Student: The target is a DUF1491 family protein from Hyphomicrobiales: MRITSELFVSQLMRRVFNDGGFAAVERKGAESAGAIYIVTRDRLGQVTLYAPAFQSLVEESGTRAFVREAQTEEVEFRARFEREARFDPDFWLVEIETSEPEKYLEILEA

The starting binder is a nanobody, numbered sequentially along its chain: QVQLQESGGGLVQAGGSLRLSCAASGSLSENDTTGWYRQAPGKEREFVAAIPFKTLTIYADSVKGRFTISRDNAKNTVYLQMNSLKPEDTAVYYCAVLIGRSSRNTYWGQGTQVTVSS

Structure prediction before any mutation:
Amino acid sequence: MRITSELFVSQLMRRVFNDGGFAAVERKGAESAGAIYIVTRDRLGQVTLYAPAFQSLVEESGTRAFVREAQTEEVEFRARFEREARFDPDFWLVEIETSEPEKYLEILEA
Amino acid sequence: QVQLQESGGGLVQAGGSLRLSCAASGSLSENDTTGWYRQAPGKEREFVAAIPFKTLTIYADSVKGRFTISRDNAKNTVYLQMNSLKPEDTAVYYCAVLIGRSSRNTYWGQGTQVTVSS
């Protein structure tokens, strides 16, 4: 049984904060089951998106898995999610400050 | 662009309480992350509590159940209620705010000293 999206986000952010990183909710989604997107940014401003894995990959034991997408520029990233927000109000967008996202996220190879 | 001023620190005996305030010079939005960190002499700064969004609150394990973070948006002020204080809570407490869409817009206050005597 999978924990709620809000609980997952809060637990994730706590781990990042405890390690001395910073985290922010850029967009709040639906508390129970909103899709969760995680972003990281490097020092050069490149944005890496971690998108939820397919439903069959996340149905076990309340664990959520992610797939890493190719890096983009900030402008392209913002335009993508600004458009998507108009059509899908339920997703979460959360930034975490880390050079080691695999420490916090279960990342599957595509 | 945003100035943060902490207040409410001081000397208190173990088991006592203090309430810290952090007044922001500009308007805070619901998407701004606000929080408290602390640094004891000779140690690295550590996370205490944060409000990353509206009413969502996150605490370090060492303060959970004893400290409560809150925010008054009308006053642009973040609070940290500290109960059951212990000597290990002695530190300079810093307010922090992450403004906007980028983590590089982090603002810090100058800090307020909290000293808990045994």

Where do they meet?

Tutor: The target offers a helix bearing Ser10, Met13, Arg14 and Phe17, beside strands bearing Phe22 through Glu26, Glu95 and Glu97. All the structures and binding effects here, however plausible, are computed rather than measured.

Student: The first mutant has glutamate in place of the binder's Ile58, which lies along those four helix residues, and leucine in place of Ser103, which grazes target Glu95. Is predicted binding better, or not?

Tutor: Not. It's worse, with no reliable pose. A charge probably suits the greasy Met13 and Phe17 poorly, though either replacement could be responsible.

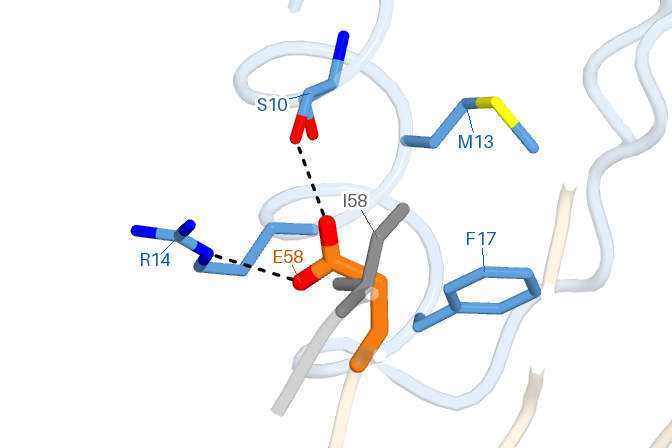
Glutamate in place of Ile58 near Ser10, Met13, Arg14 and Phe17, with the old side chain gray, the new orange and target residues blue. Throughout, dashed lines are the polar contacts of just the one model drawn; a bond that most other predictions lack is treated as absent in the text.

Student: Take arginine in place of both Ser102 and Ser103 in CDR3. Both brush target Glu95, and Ser102 also Arg78. How does this stack up against the parent sequence, our best so far?

Tutor: Roughly level, by prediction. Arg102 reaches target Glu74 and Arg103 finds no lasting partner, so nearby acids don't guarantee that positive charge pays.

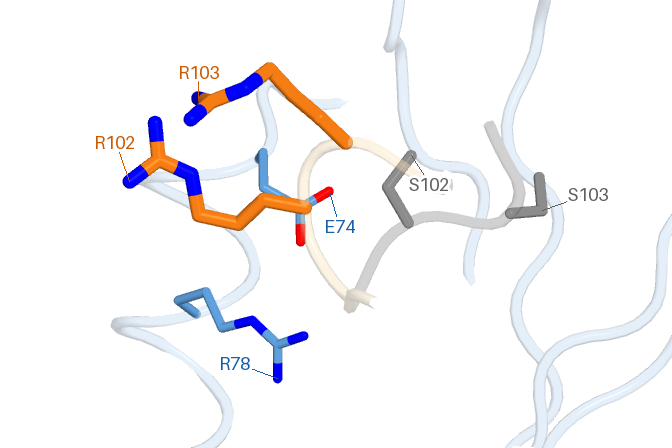
Arginines at 102 and 103 near target Glu74 and Arg78, with the old binder overlaid on the new pose.

Student: In CDR1, Asn31 grazes target Val25, while Thr33 touches Phe22 and hydrogen-bonds to Ala23's backbone. Evaluate arginine in place of Asn31 with isoleucine in place of Thr33.

Tutor: A worse binder in the prediction, its placement uncertain. Isoleucine lacks threonine's hydroxyl, which may matter, but Arg31 could also contribute.

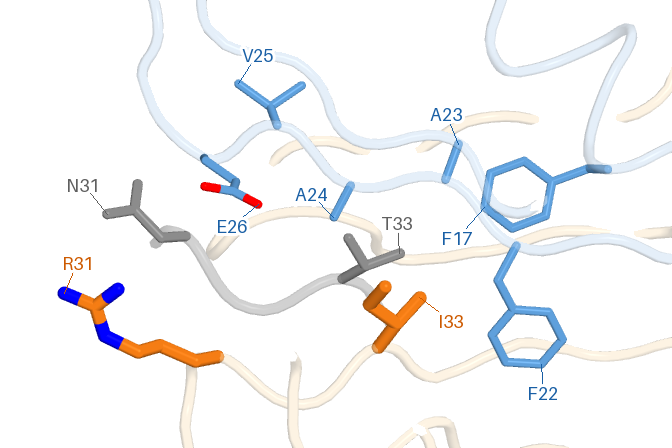
Isoleucine at 33 and arginine at 31 near target Phe17 and Phe22 through Glu26.

Student: Binder Thr33 and Leu98 both lean on target Phe22. With methionine in place of Thr33 and valine in place of Leu98, does it still hold on as well?

Tutor: No, it's expected to hold less well, and no clear pose emerges. Methionine also lacks the hydroxyl, and the shorter valine may fall short of the ring.

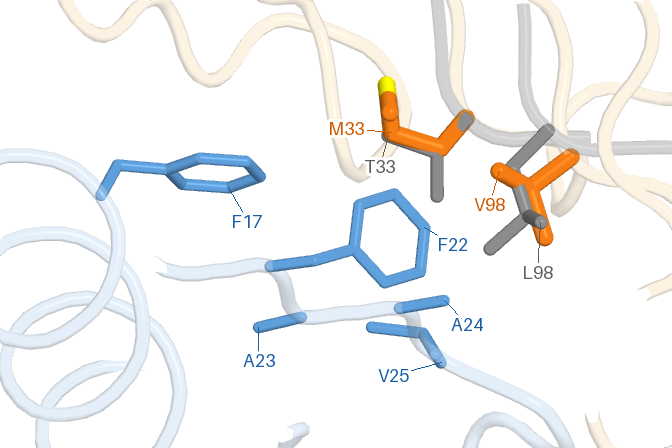
Methionine at 33 and valine at 98 near target Phe17 and Phe22 through Val25.

Student: In CDR2, Pro52 touches target Met13, and Ile58 the helix. Is binding better with serine in place of Pro52 and phenylalanine in place of Ile58?

Tutor: It's predicted to be worse, without a trustworthy pose. Serine may be too polar there, or phenylalanine too bulky.

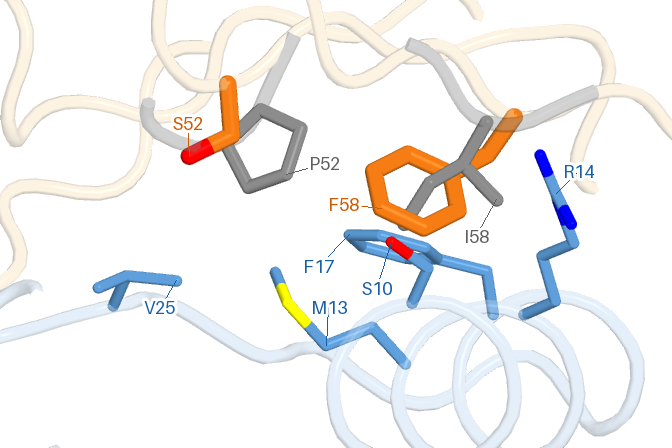
Phenylalanine at 58 and serine at 52 near target Ser10, Met13, Arg14, Phe17 and Val25.

Student: How does tyrosine in place of Ala50, which meets target Phe17, stack up when paired with glutamine in place of the lightly engaged Ser102?

Tutor: Behind the parent sequence in the prediction, with no settled pose. Tyrosine might crowd Phe17, but neither replacement is tested alone.

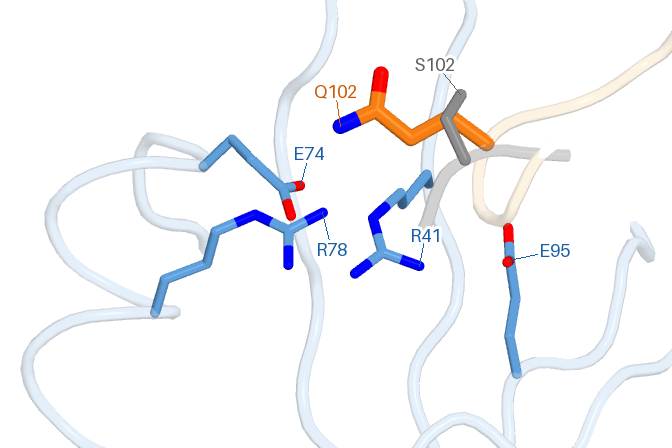
Glutamine in place of Ser102 near target Arg41, Glu74, Arg78 and Glu95.

Student: Evaluate valine alone in place of Ser103, which just skims target Glu95.

Tutor: A better binder, as computed, and the new parent sequence. Val103 nestles against target Phe22, Ala23, Glu95 and Glu97, and binder Trp108 joins in on Phe22. A compact branched side chain seems to fill this spot, outweighing the loss of Thr33's hydrogen bond and binder Arg101's contact with target Arg78.

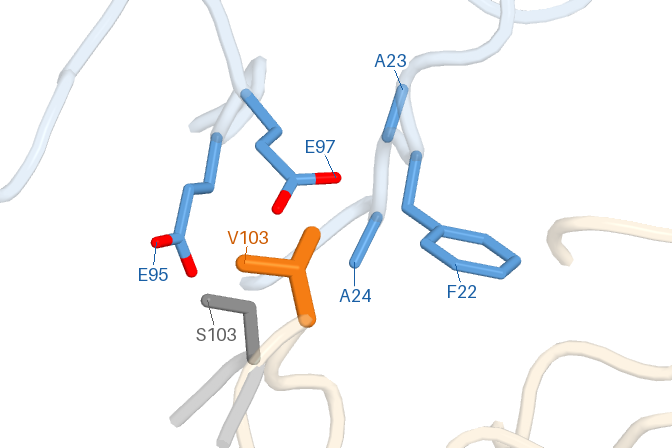
Valine in place of Ser103 among target Phe22, Ala23, Ala24, Glu95 and Glu97.

Student: Binder Arg101 now rests on target Glu26 and hydrogen-bonds to its backbone. With glycine in place of Arg101, is the hold as good?

Tutor: Yes, about as good in the model, so the parent sequence stays. Gly101 only grazes the strands, while binder Ile58 picks up target Ser10. The arginine appears dispensable.

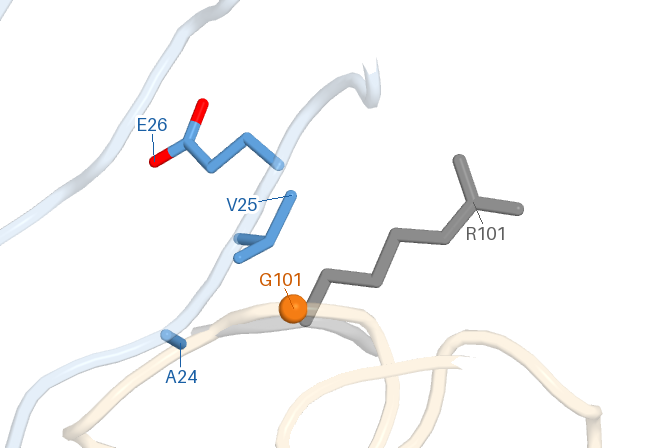
Glycine in place of Arg101 near target Ala24, Val25 and Glu26.

Student: Is binding better with asparagine in place of Pro52, beside target Met13?

Tutor: No, it's predicted to be far worse, with no dependable pose. A polar amide probably fits badly against methionine, consistent with the serine mutant.

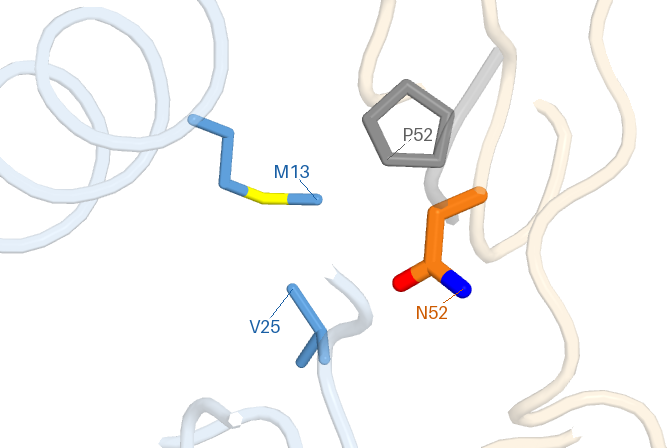
Asparagine in place of Pro52 near target Met13 and Val25.

Student: Consider isoleucine in place of CDR2's Leu56, which skims target Glu6 and Ser10, and lysine in place of Arg101, on Glu26. How does that compare?

Tutor: Roughly level in predicted binding, so neither is kept. Ile56 settles against Glu6, and Lys101 touches Glu26 without the hydrogen bond. Both are conservative changes.

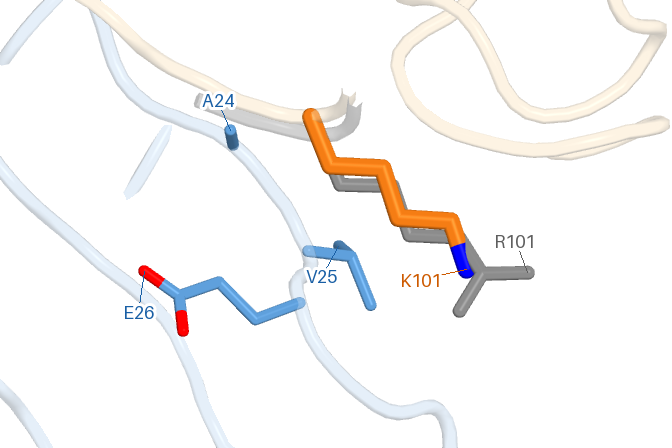
Lysine in place of Arg101 near target Ala24, Val25 and Glu26.

Student: Evaluate valine in place of Pro52, at target Met13, together with glycine in place of Arg101, at Glu26.

Tutor: A better binder by prediction, and both enter the parent sequence. Val52 lightly touches target Met13 and Val25, Gly101 skims the strands, and binder Asn31 gains a hydrogen bond to Glu26's backbone, though binder Arg104 nears the like-charged target Arg41. Glycine alone was neutral, which points to valine or the combination. Valine's slight contacts don't explain the gain.

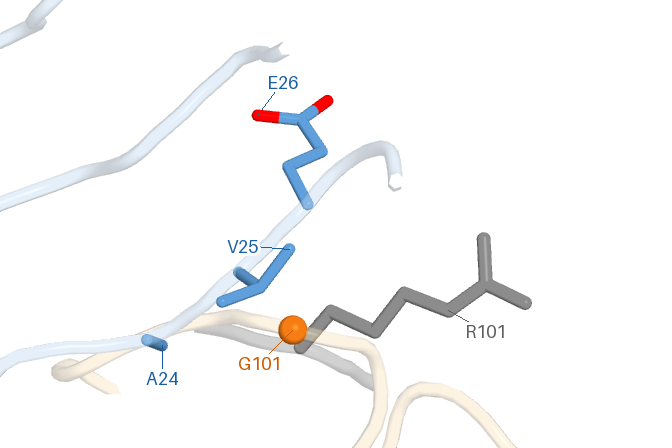
Glycine in place of Arg101 beside target Ala24, Val25 and Glu26.

Student: Val103 sits among the strands, its backbone hydrogen-bonded to target Glu95, and CDR3's Thr106 touches Phe22. With threonine in place of Val103 and asparagine in place of Thr106, does it hold as well?

Tutor: Yes, and even better in the prediction, so both are carried forward. Thr103 keeps valine's shape and contacts while adding a hydrogen bond to Glu95, and Asn106 stays on Phe22. The hydroxyl plausibly helps, though the credit can't be divided.

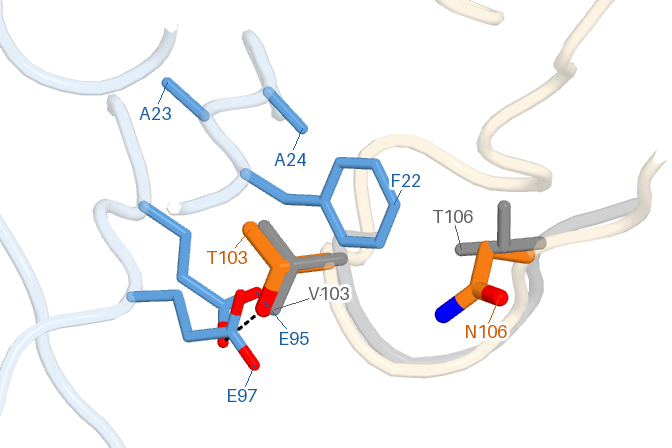
Threonine at 103 and asparagine at 106 near target Phe22, Ala23, Ala24, Glu95 and Glu97.

Student: Is binding better with tyrosine in place of CDR3's Gly100, which has no lasting contact, and valine in place of Thr103, bonded to target Glu95?

Tutor: No, it's computed to be far worse. Tyr100 only brushes target Glu26, Val103 loses Glu97 and the hydrogen bonds to Glu95, and binder Leu56 leaves target Trp92. This mutant alone can't apportion the blame.

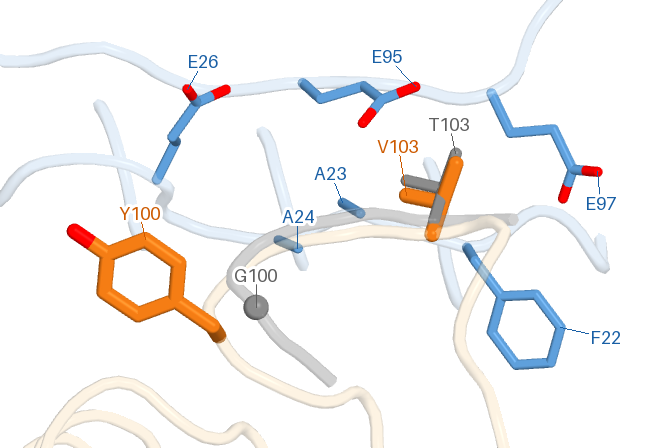
Valine at 103 and tyrosine at 100 near target Phe22, Ala23, Ala24, Glu26, Glu95 and Glu97.

Student: How does tyrosine in place of Gly100 stack up by itself?

Tutor: Far behind, by prediction. Tyr100 meets target Val25 and Glu26, even bonding to the latter's backbone. But binder Asn31 loses its bond there, Ala50 leaves target Phe17, and Leu56 leaves Trp92. Glycine may allow a loop shape or close approach that tyrosine prevents.

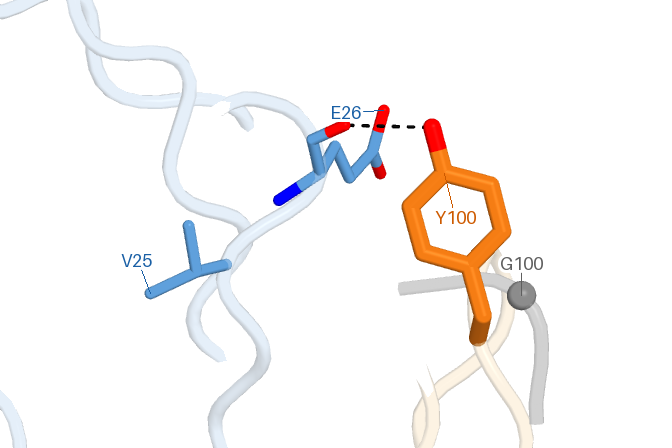
Tyrosine in place of Gly100 near target Val25 and Glu26.

Student: Evaluate valine in place of Thr103, at target Glu95, with glycine in place of Asn106, on Phe22.

Tutor: A worse binder, as modelled. Val103 keeps its neighbours but not the hydrogen bonds to Glu95, and Gly106 has no side chain to offer Phe22. Either loss could matter.

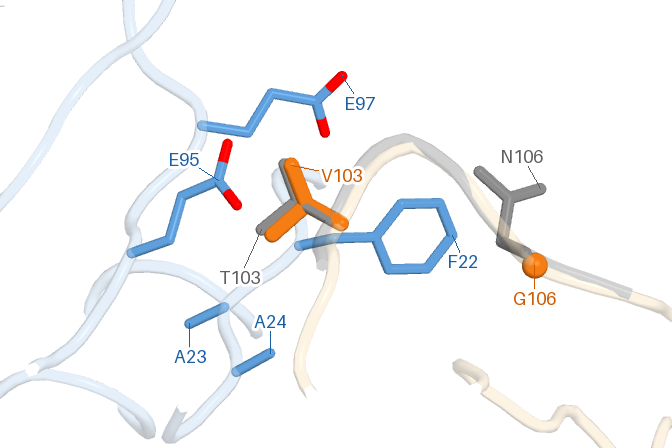
Valine at 103 and glycine at 106 near target Phe22, Ala23, Ala24, Glu95 and Glu97.

Student: Neither Ile99 nor Gly100 steadily touches the target. With lysine in place of Ile99 and tyrosine in place of Gly100, does the binder hold as well?

Tutor: No, it's predicted to hold far less well. Lys99 finds no partner, while Tyr100 lies on target Val25 and Glu26. Despite gains elsewhere, binder Asn31, Tyr37 and Ala50 lose Glu26, Phe22 and Phe17 respectively. Tyrosine is again the likely cause.

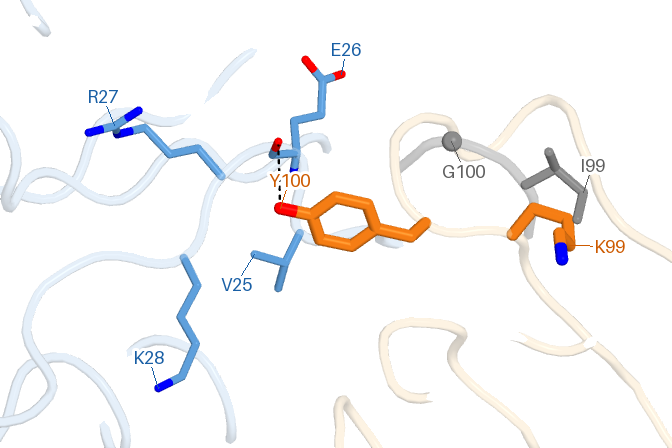
Tyrosine at 100 and lysine at 99 near target Val25, Glu26, Arg27 and Lys28.

Student: Which design comes out best?

Tutor: The one with Val52, Gly101, Thr103 and Asn106. It has a confidently modelled interface and is predicted to bind far better than the start: QVQLQESGGGLVQAGGSLRLSCAASGSLSENDTTGWYRQAPGKEREFVAAIVFKTLTIYADSVKGRFTISRDNAKNTVYLQMNSLKPEDTAVYYCAVLIGGSTRNNYWGQGTQVTVSS

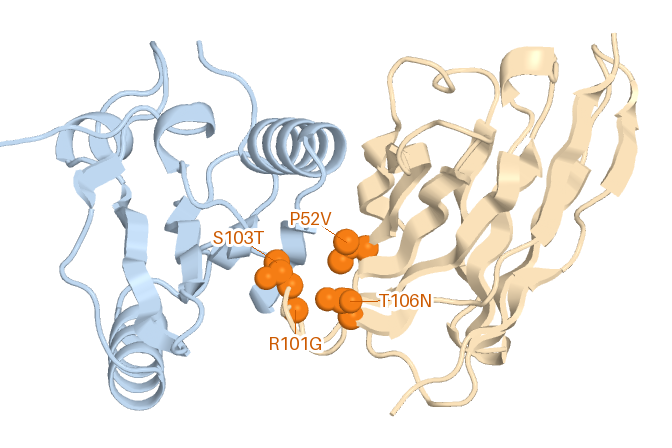
The final complex, with the target pale blue, the binder pale orange and side chains that differ from the start as orange spheres.

Student: So what does this target want?

Tutor: The predictions favor covering its two phenylalanines: Phe17 with binder Phe47, Ala50 and Ile58, and Phe22 with Tyr37, Leu98, Thr103, Asn106 and Trp108. Around these, binder Asp61 forms a salt bridge with target Arg14, Asn31 bonds to Glu26's backbone, Phe53 covers Val25 and Lys28, and Leu56 reaches Trp92.

They also favor a compact branched residue at binder position 103, apparently best with a hydroxyl for target Glu95, a small nonpolar one at 52, and glycine at 100. Position 101 is tolerant, and extra positive charge in CDR3 brings no evident gain. Avoid tyrosine at 100 and asparagine at 52. Be wary of replacing Thr33, Ala50, Ile58 or Leu98, or of glycine at 106, though that evidence comes only from paired replacements.